Designing a minibinder against enamine/imine deaminase

The target was enamine/imine deaminase, an enzyme that clears reactive intermediates of amino acid metabolism. Its site was a largely nonpolar surface of beta strands, bordered by loops and charged side chains.

Target sequence: MSRTLSTENAPAAIGPYVQGVDLGSMIITSGQIPVDPKTGDVPEDVAAQARQSLENVKAIVESAGLKVGDIVKTTVFVKDLNDFATVNAAYEAFFTEHKATFPARSCVEVARLPKDVKIEIEAIAVRR

Starting binder, 82 residues: RRALSERRLERLAERRLRREVPDFRERDLRRVVFFAYRDTFFAVFYLPDPRARGDGRGERLLAIAIDRYSGRLLSAVEADLQ

Folding the sequences together gives this model.
Amino acid sequence: MSRTLSTENAPAAIGPYVQGVDLGSMIITSGQIPVDPKTGDVPEDVAAQARQSLENVKAIVESAGLKVGDIVKTTVFVKDLNDFATVNAAYEAFFTEHKATFPARSCVEVARLPKDVKIEIEAIAVRR
Amino acid sequence: RRALSERRLERLAERRLRREVPDFRERDLRRVVFFAYRDTFFAVFYLPDPRARGDGRGERLLAIAIDRYSGRLLSAVEADLQ
């Protein structure tokens, strides 16, 4: 049995998808591009984009009553793998700041992302 | 004790997928995510949603949890991501 997740603290779902779904034992977010939910802006810098995408994921996970530490898998879509070191630094800082263990991660270079952003992140969290 | 191999766990999850989605065709699989957490192996299969209205971007997913030591199915849950 599943529920749609929705929060004002992540960008509104535009188009035919939702911010995430709650499956009971786990939640799955949609891919989060780095749109600031308050302003609609996308930061120019890839490190700031990585942080914003992770903040959007966090908001969705928290809307289900879970926390960053409950995230067990991420997939990071990047426009350019040459940004990987910068993305990785922001990613590491984010989980460290939340005192969370690092989830399993895939990182994939893609041809193009919505709004021509540099990064998109999706996550799976497990309910204990 | 010793966990089952990833390949074995993937095959168990795929077998359950075919039971849960009997009209499944491999070309319809958009992607799959496999991962382990504690004693559990998880598989999330992303499929087209046959009930999607018109634009073809809707997704259906099947989330499967398997005990990584015994291979026993713990849960199988369908959801629409769109």

The binder met this surface with strands of its own. From its first strand, R31 formed a salt bridge with target E122, while V33, F35 and Y37 covered target V72, K73, I124 and V126. Its middle strands lay over target M26 and I28, and its fourth strand and tail reached target Y17, V21 and L23. All structures and binding outcomes described here were computed, not measured.

The first variant combined Y37K, L61R and A79S. Binder Y37 had rested on target V72 and V126 and hydrogen bonded to R128, while L61 and A79 met target I28 and V21. The binder bearing these edits was predicted to underperform the starting design. No reliable pose emerged, perhaps because charged side chains now faced nonpolar ones.

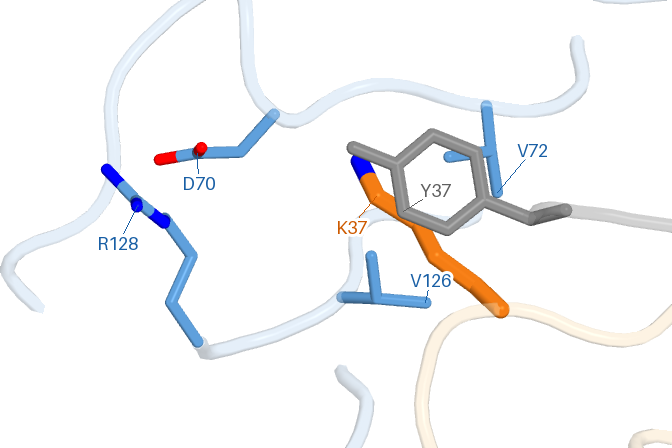
Y37K is shown near target D70, V72, V126 and R128, with the old side chain gray, the new one orange and target residues blue. These views use one predicted model apiece and draw its polar contacts as dashes; a bond that most other predictions lack is treated as absent in the text.

Next came V33A, Y37F and E78I. Binder V33 had leaned on target K73, Y37 had offered its hydroxyl near target R128, and E78 had grazed target S2. With these edits, the modelled hold on the target loosened. The placement was uncertain, but trimming two first-strand side chains may have removed useful contact.

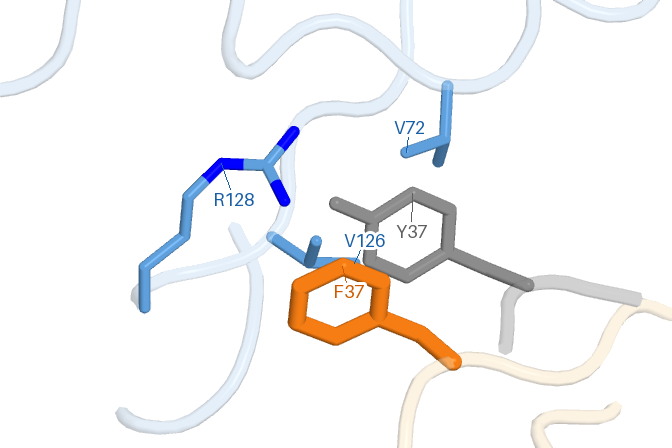
Y37F is shown beside target V72, V126 and R128.

F35H, L61Q and S75G altered binder residues that had, respectively, covered target V72 and I124, pressed against I28 and brushed S25. Following these edits, the complex showed impaired predicted binding. It had no dependable pose, plausibly because polar groups are costly to bury against valine and isoleucine.

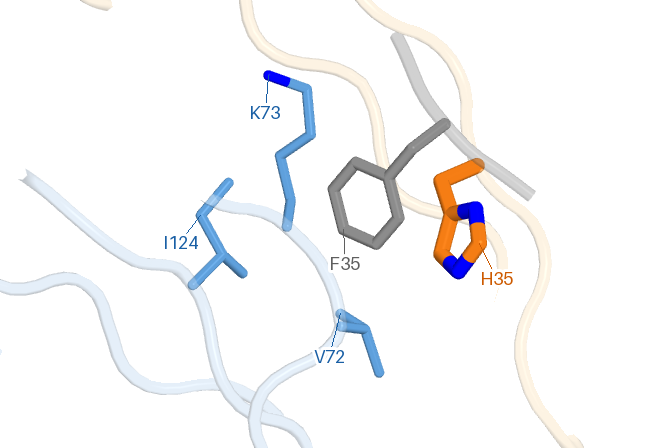
F35H is shown with target V72, K73 and I124.

P50R, S70T and Q82N all fell in binder loops, and of the old residues only Q82 had a steady partner, target Y17. When they were applied, computed binding stayed about flat, and the starting design was retained. N82 skimmed target P16, Y17 and V18, suggesting a tolerant edge of the interface.

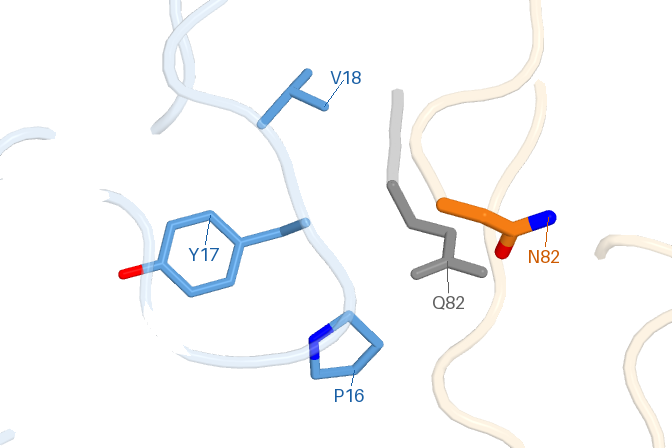
Q82N is shown near target P16, Y17 and V18.

R31Y, L61Y and V77M replaced the binder's salt bridge partner for target E122 and its residues against target I28 and L23. Versus the starting design, this variant was predicted to bind worse. Its pose was unresolved, and either lost charge pairing or crowding by tyrosine could have contributed.

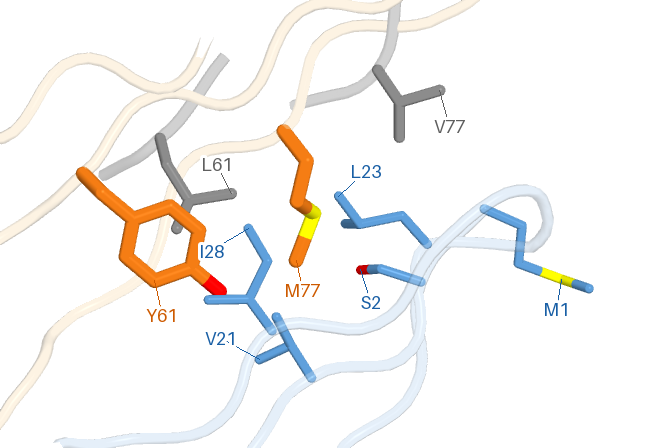
L61Y and V77M are shown among target M1, S2, V21, L23 and I28.

R31Q, R57W and A63L changed the same bridging arginine, a loop residue with no steady contact, and the alanine against target M26. Predicted engagement of the target waned. No trustworthy placement was found. Glutamine lacks the charge to pair with target E122, and leucine may have been too bulky for the alanine's space.

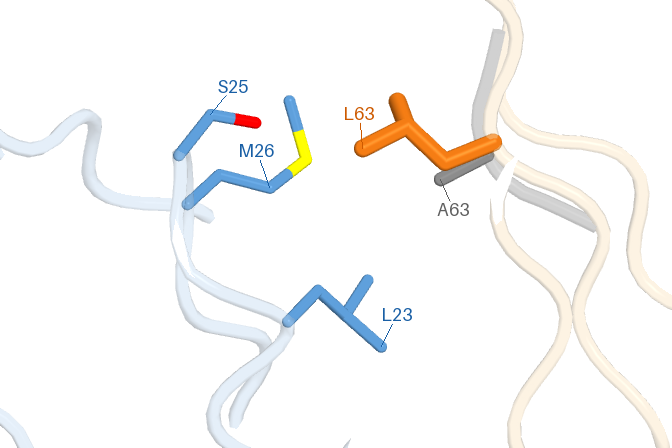
A63L is shown beside target L23, S25 and M26.

F34R, V77Q and L81M followed. Binder F34 had no steady partner, V77 lay against target L23, and L81 against target V21. The binder bearing these edits outperformed the starting design in the prediction and became the best design so far. Q77 still rested on target L23 and added a hydrogen bond to its backbone, while M81 spread over target G20, V21 and S30. R34 made no lasting contact, so the other two edits seemed the likelier contributors, though neither was tested alone.

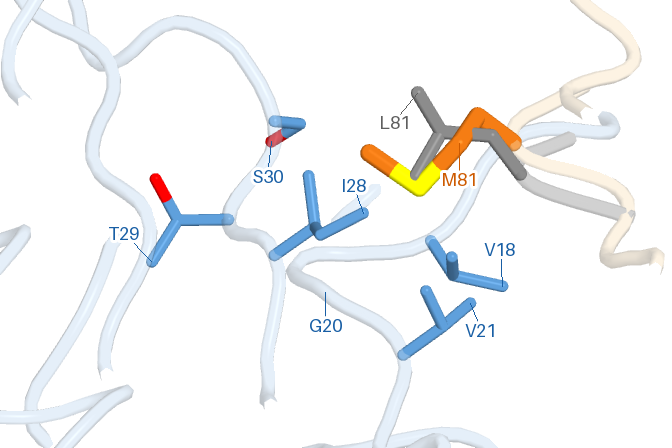
L81M is shown with target V18, G20, V21, I28, T29 and S30.

On that new background came R31S, R38E and L61E, at residues that had paired with target E122, grazed R128 and covered I28. With these edits, the predicted hold loosened greatly. No clear pose remained. Losing the salt bridge while setting a carboxylate against isoleucine was a plausible cause.

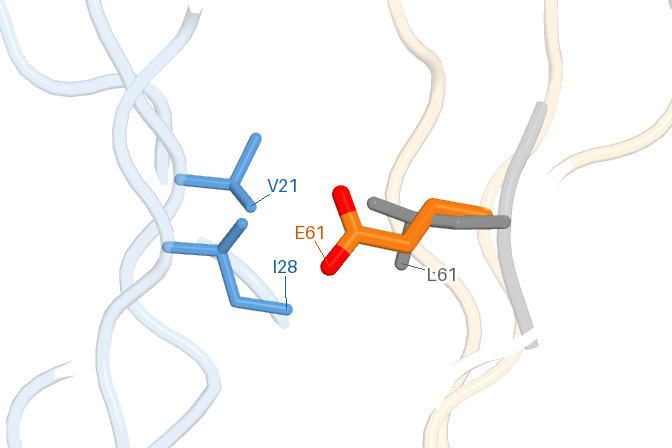
L61E is shown near target V21 and I28, with the variant laid onto the earlier design's pose.

The single edit A65R lengthened a third-strand residue that had made no steady target contact. Following it, the complex showed greatly improved predicted binding, and the edit was carried forward. R65 hydrogen bonded to target S25, and binder M81 gained packing against target V18. Arginine probably extended the interface across a gap that alanine could not span.

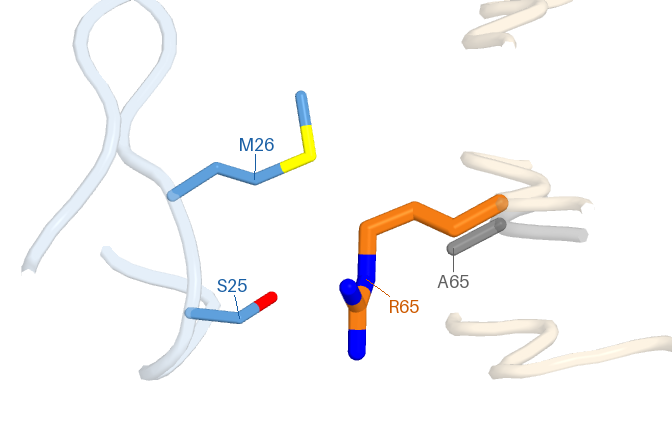
A65R is shown beside target S25 and M26.

Y37F, L61I and Q77K changed the binder's ring over target V72 and V126, its leucine on I28, and its hydrogen bond partner for the L23 backbone. When they were applied, computed binding fell steeply. The pose was indeterminate. Lysine may have been a poor substitute for the glutamine amide, although the two conservative edits could also have mattered.

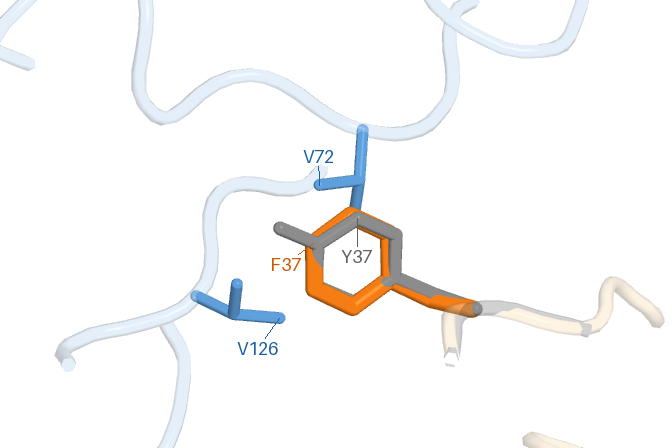
Y37F is shown near target V72 and V126, with the variant laid onto the earlier design's pose.

R31W, Y37W and E78D replaced residues that had bridged to target E122, covered V72 and V126, and brushed S2 and L23. Versus the best design so far, the variant was predicted to bind about equally well, and it was not kept. Its pose, however, differed: W31 lay on target A85, T86 and A89, and W37 on target R51, Q52 and E55, hydrogen bonding to Q52. The tie therefore said little about whether tryptophan suited the original site.

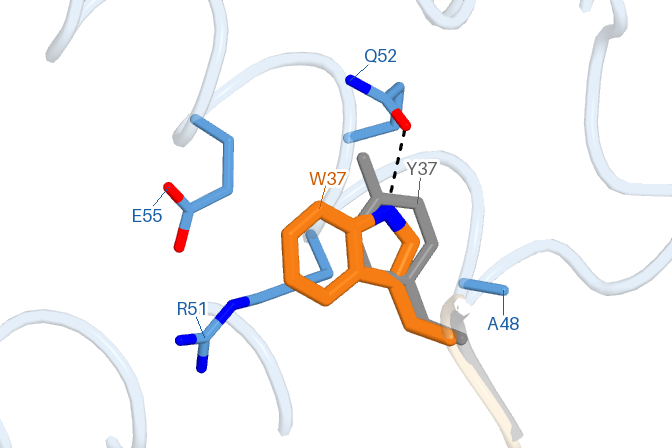
Y37W is shown near target A48, R51, Q52 and E55, with the old binder laid onto the new pose.

R38K, E78Q and Q82D lay at the periphery. Binder R38 by then had no steady contact, E78 grazed target S2 and L23, and Q82 grazed target P16 and V18. Predicted engagement intensified, and all three edits were kept. Q78 and D82 touched the target only lightly, K38 sat near the like charge of target R128, and M81 lost its packing on target V18. These contacts did not explain the gain.

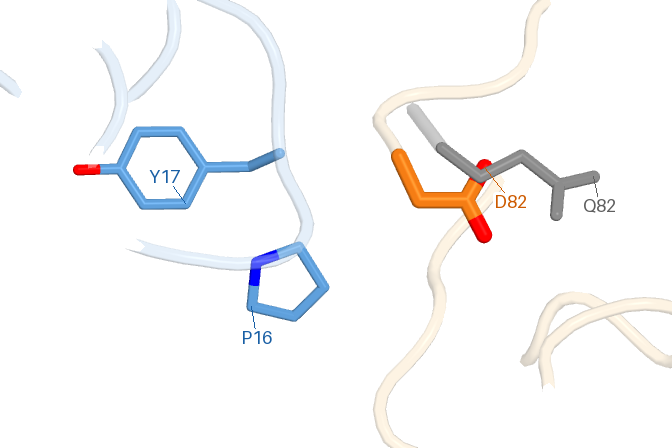
Q82D is shown beside target P16 and Y17.

E10R and V21I, at binder positions without steady contact, accompanied F42Y, whose phenylalanine had covered target M26 and V126. This binder was predicted to perform like the best design so far, which stayed in place. Y42 kept both partners, and the hydrogen bond from binder R65 to target S25 disappeared at no evident cost.

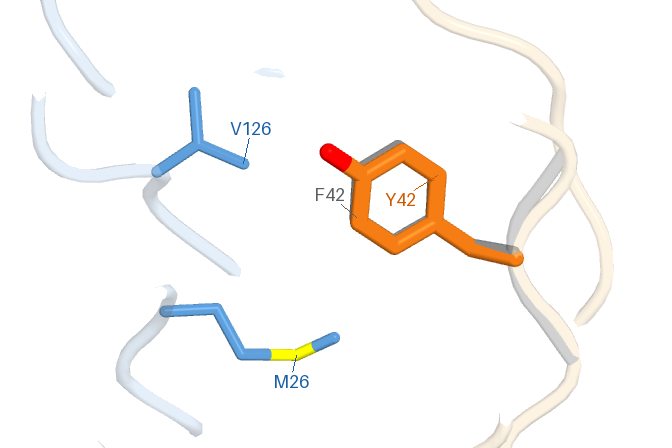
F42Y is shown with target M26 and V126.

F42Y was then joined by G58A and D67E, at two other binder positions lacking steady partners. With these edits, the modelled hold loosened. Y42 still covered target M26 and V126, and neither A58 nor E67 gained a partner, so the contacts offered no explanation.

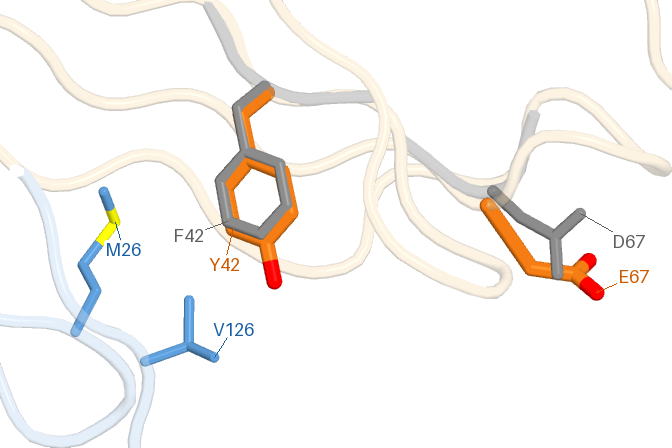
F42Y and D67E are shown with target M26 and V126.

G58A and D67E next appeared with L9Y, at a binder helix position also without steady contact. Following these edits, the complex showed impaired computed binding. A58 brushed target P16, and K38 no longer sat near target R128. The repeated loss cast suspicion on G58A or D67E, perhaps through an effect on the binder's own shape.

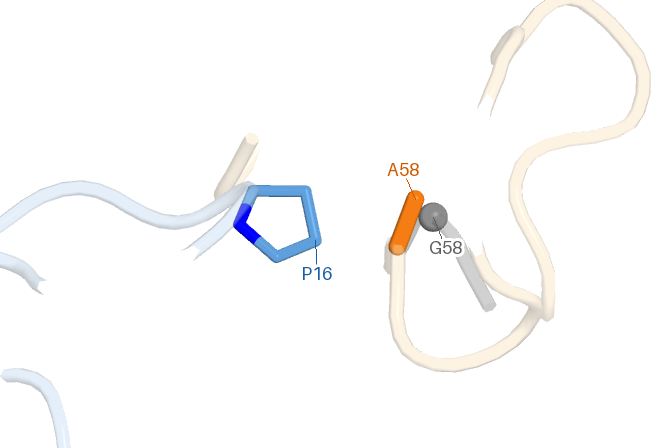
G58A is shown near target P16.

F42Y was also tried alone, adding a hydroxyl to the ring over target M26 and V126. Predicted binding stayed about flat, and the edit was not adopted. The packing persisted, suggesting that either ring served. Binder R65 again lost its hydrogen bond to target S25, so that bond was probably not the whole benefit of A65R.

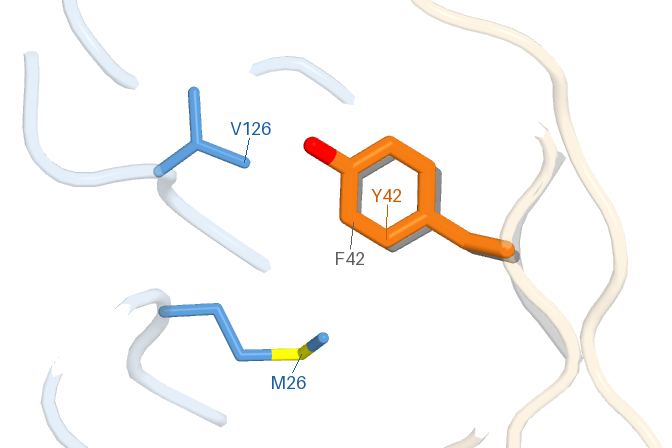
F42Y is shown against target M26 and V126.

K38E, Y46D and L61I altered the binder's lysine near target R128, a tyrosine grazing target I28 and E122, and the leucine on I28. Versus the best design so far, the variant was predicted to bind far worse. E38 and D46 found no steady partners, and I61 only skimmed target L23 and I28. Binder Y37, V44 and R65 lost their respective contacts with target V126, I28 and S25, although Q77 gained a hydrogen bond to S25. Repulsion between D46 and target E122, or the altered branching at position 61, may have disturbed the central packing.

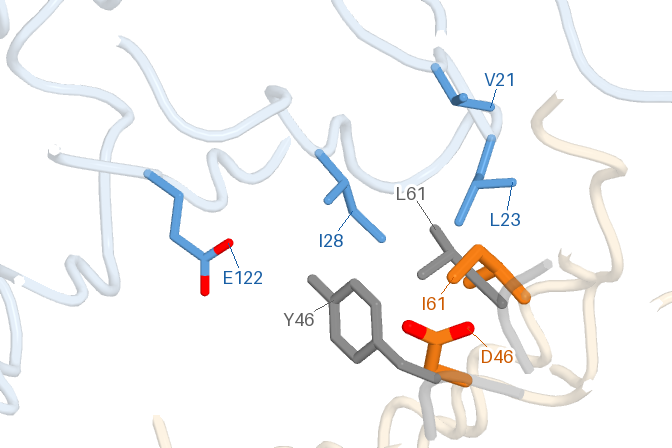
L61I and Y46D are shown among target V21, L23, I28 and E122.

R51D reversed the charge of a binder loop residue with no steady target contact. Predicted engagement persisted essentially unchanged, and the edit was left out. D51 also had no partner, probably lying too far away for its charge to matter.

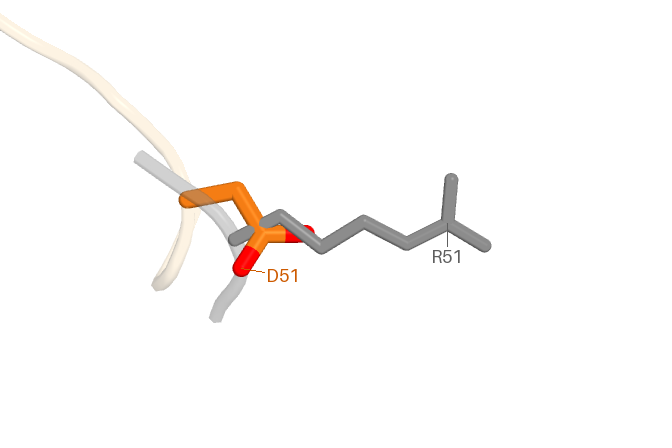
R51D is shown with no target residue close enough to draw.

R34Q, F35N and D80L replaced binder residues that had, respectively, brushed target K73, covered V72, K73 and I124, and grazed V21. The binder bearing them was predicted to underperform the best design so far by a wide margin. No credible pose was obtained. Loss of the F35 ring was a likely contributor, consistent with the F35H variant, though neither edit was isolated.

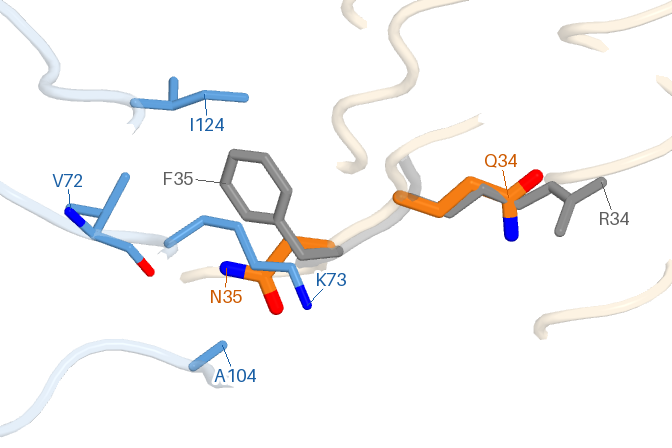
F35N and R34Q are shown near target V72, K73, A104 and I124, with the variant laid onto the earlier design's pose.

The best design overall carried F34R, R38K, A65R, V77Q, E78Q, L81M and Q82D. It was predicted to bind far better than the starting design, with a confidently modelled interface.

Final sequence: RRALSERRLERLAERRLRREVPDFRERDLRRVVRFAYKDTFFAVFYLPDPRARGDGRGERLLAIRIDRYSGRLLSAQQADMD

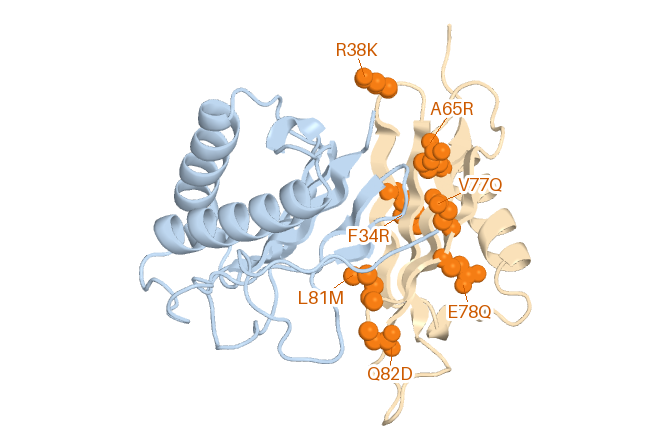
The final complex is shown with the target pale blue, the binder pale orange and the side chains that differ from the start as orange spheres.

For this target, the predictions favored a nonpolar binder core: aromatic F35 and Y37 over target V72, K73, I124 and V126, phenylalanine or tyrosine at 42 over target M26 and V126, V44 and L61 on target I28, and small A63 on target M26. Around it they favored longer side chains. R31 paired with target E122, R65 reached target S25 and M26, and Q77 hydrogen bonded to the target L23 backbone. Flexible M81 rested on target V21 and S30, its backbone hydrogen bonding to that of target V18.

The predictions disfavored variants with polar residues at binder position 35, any tested replacement of L61, or the pair G58A and D67E. Variants replacing R31 or Y37 either fared worse or adopted another pose. Because those edits all came in groups, the individual warnings remained inferences. Overall, the predictions favored preserving the nonpolar core and its neighboring salt bridge while extending contact toward the target's loops.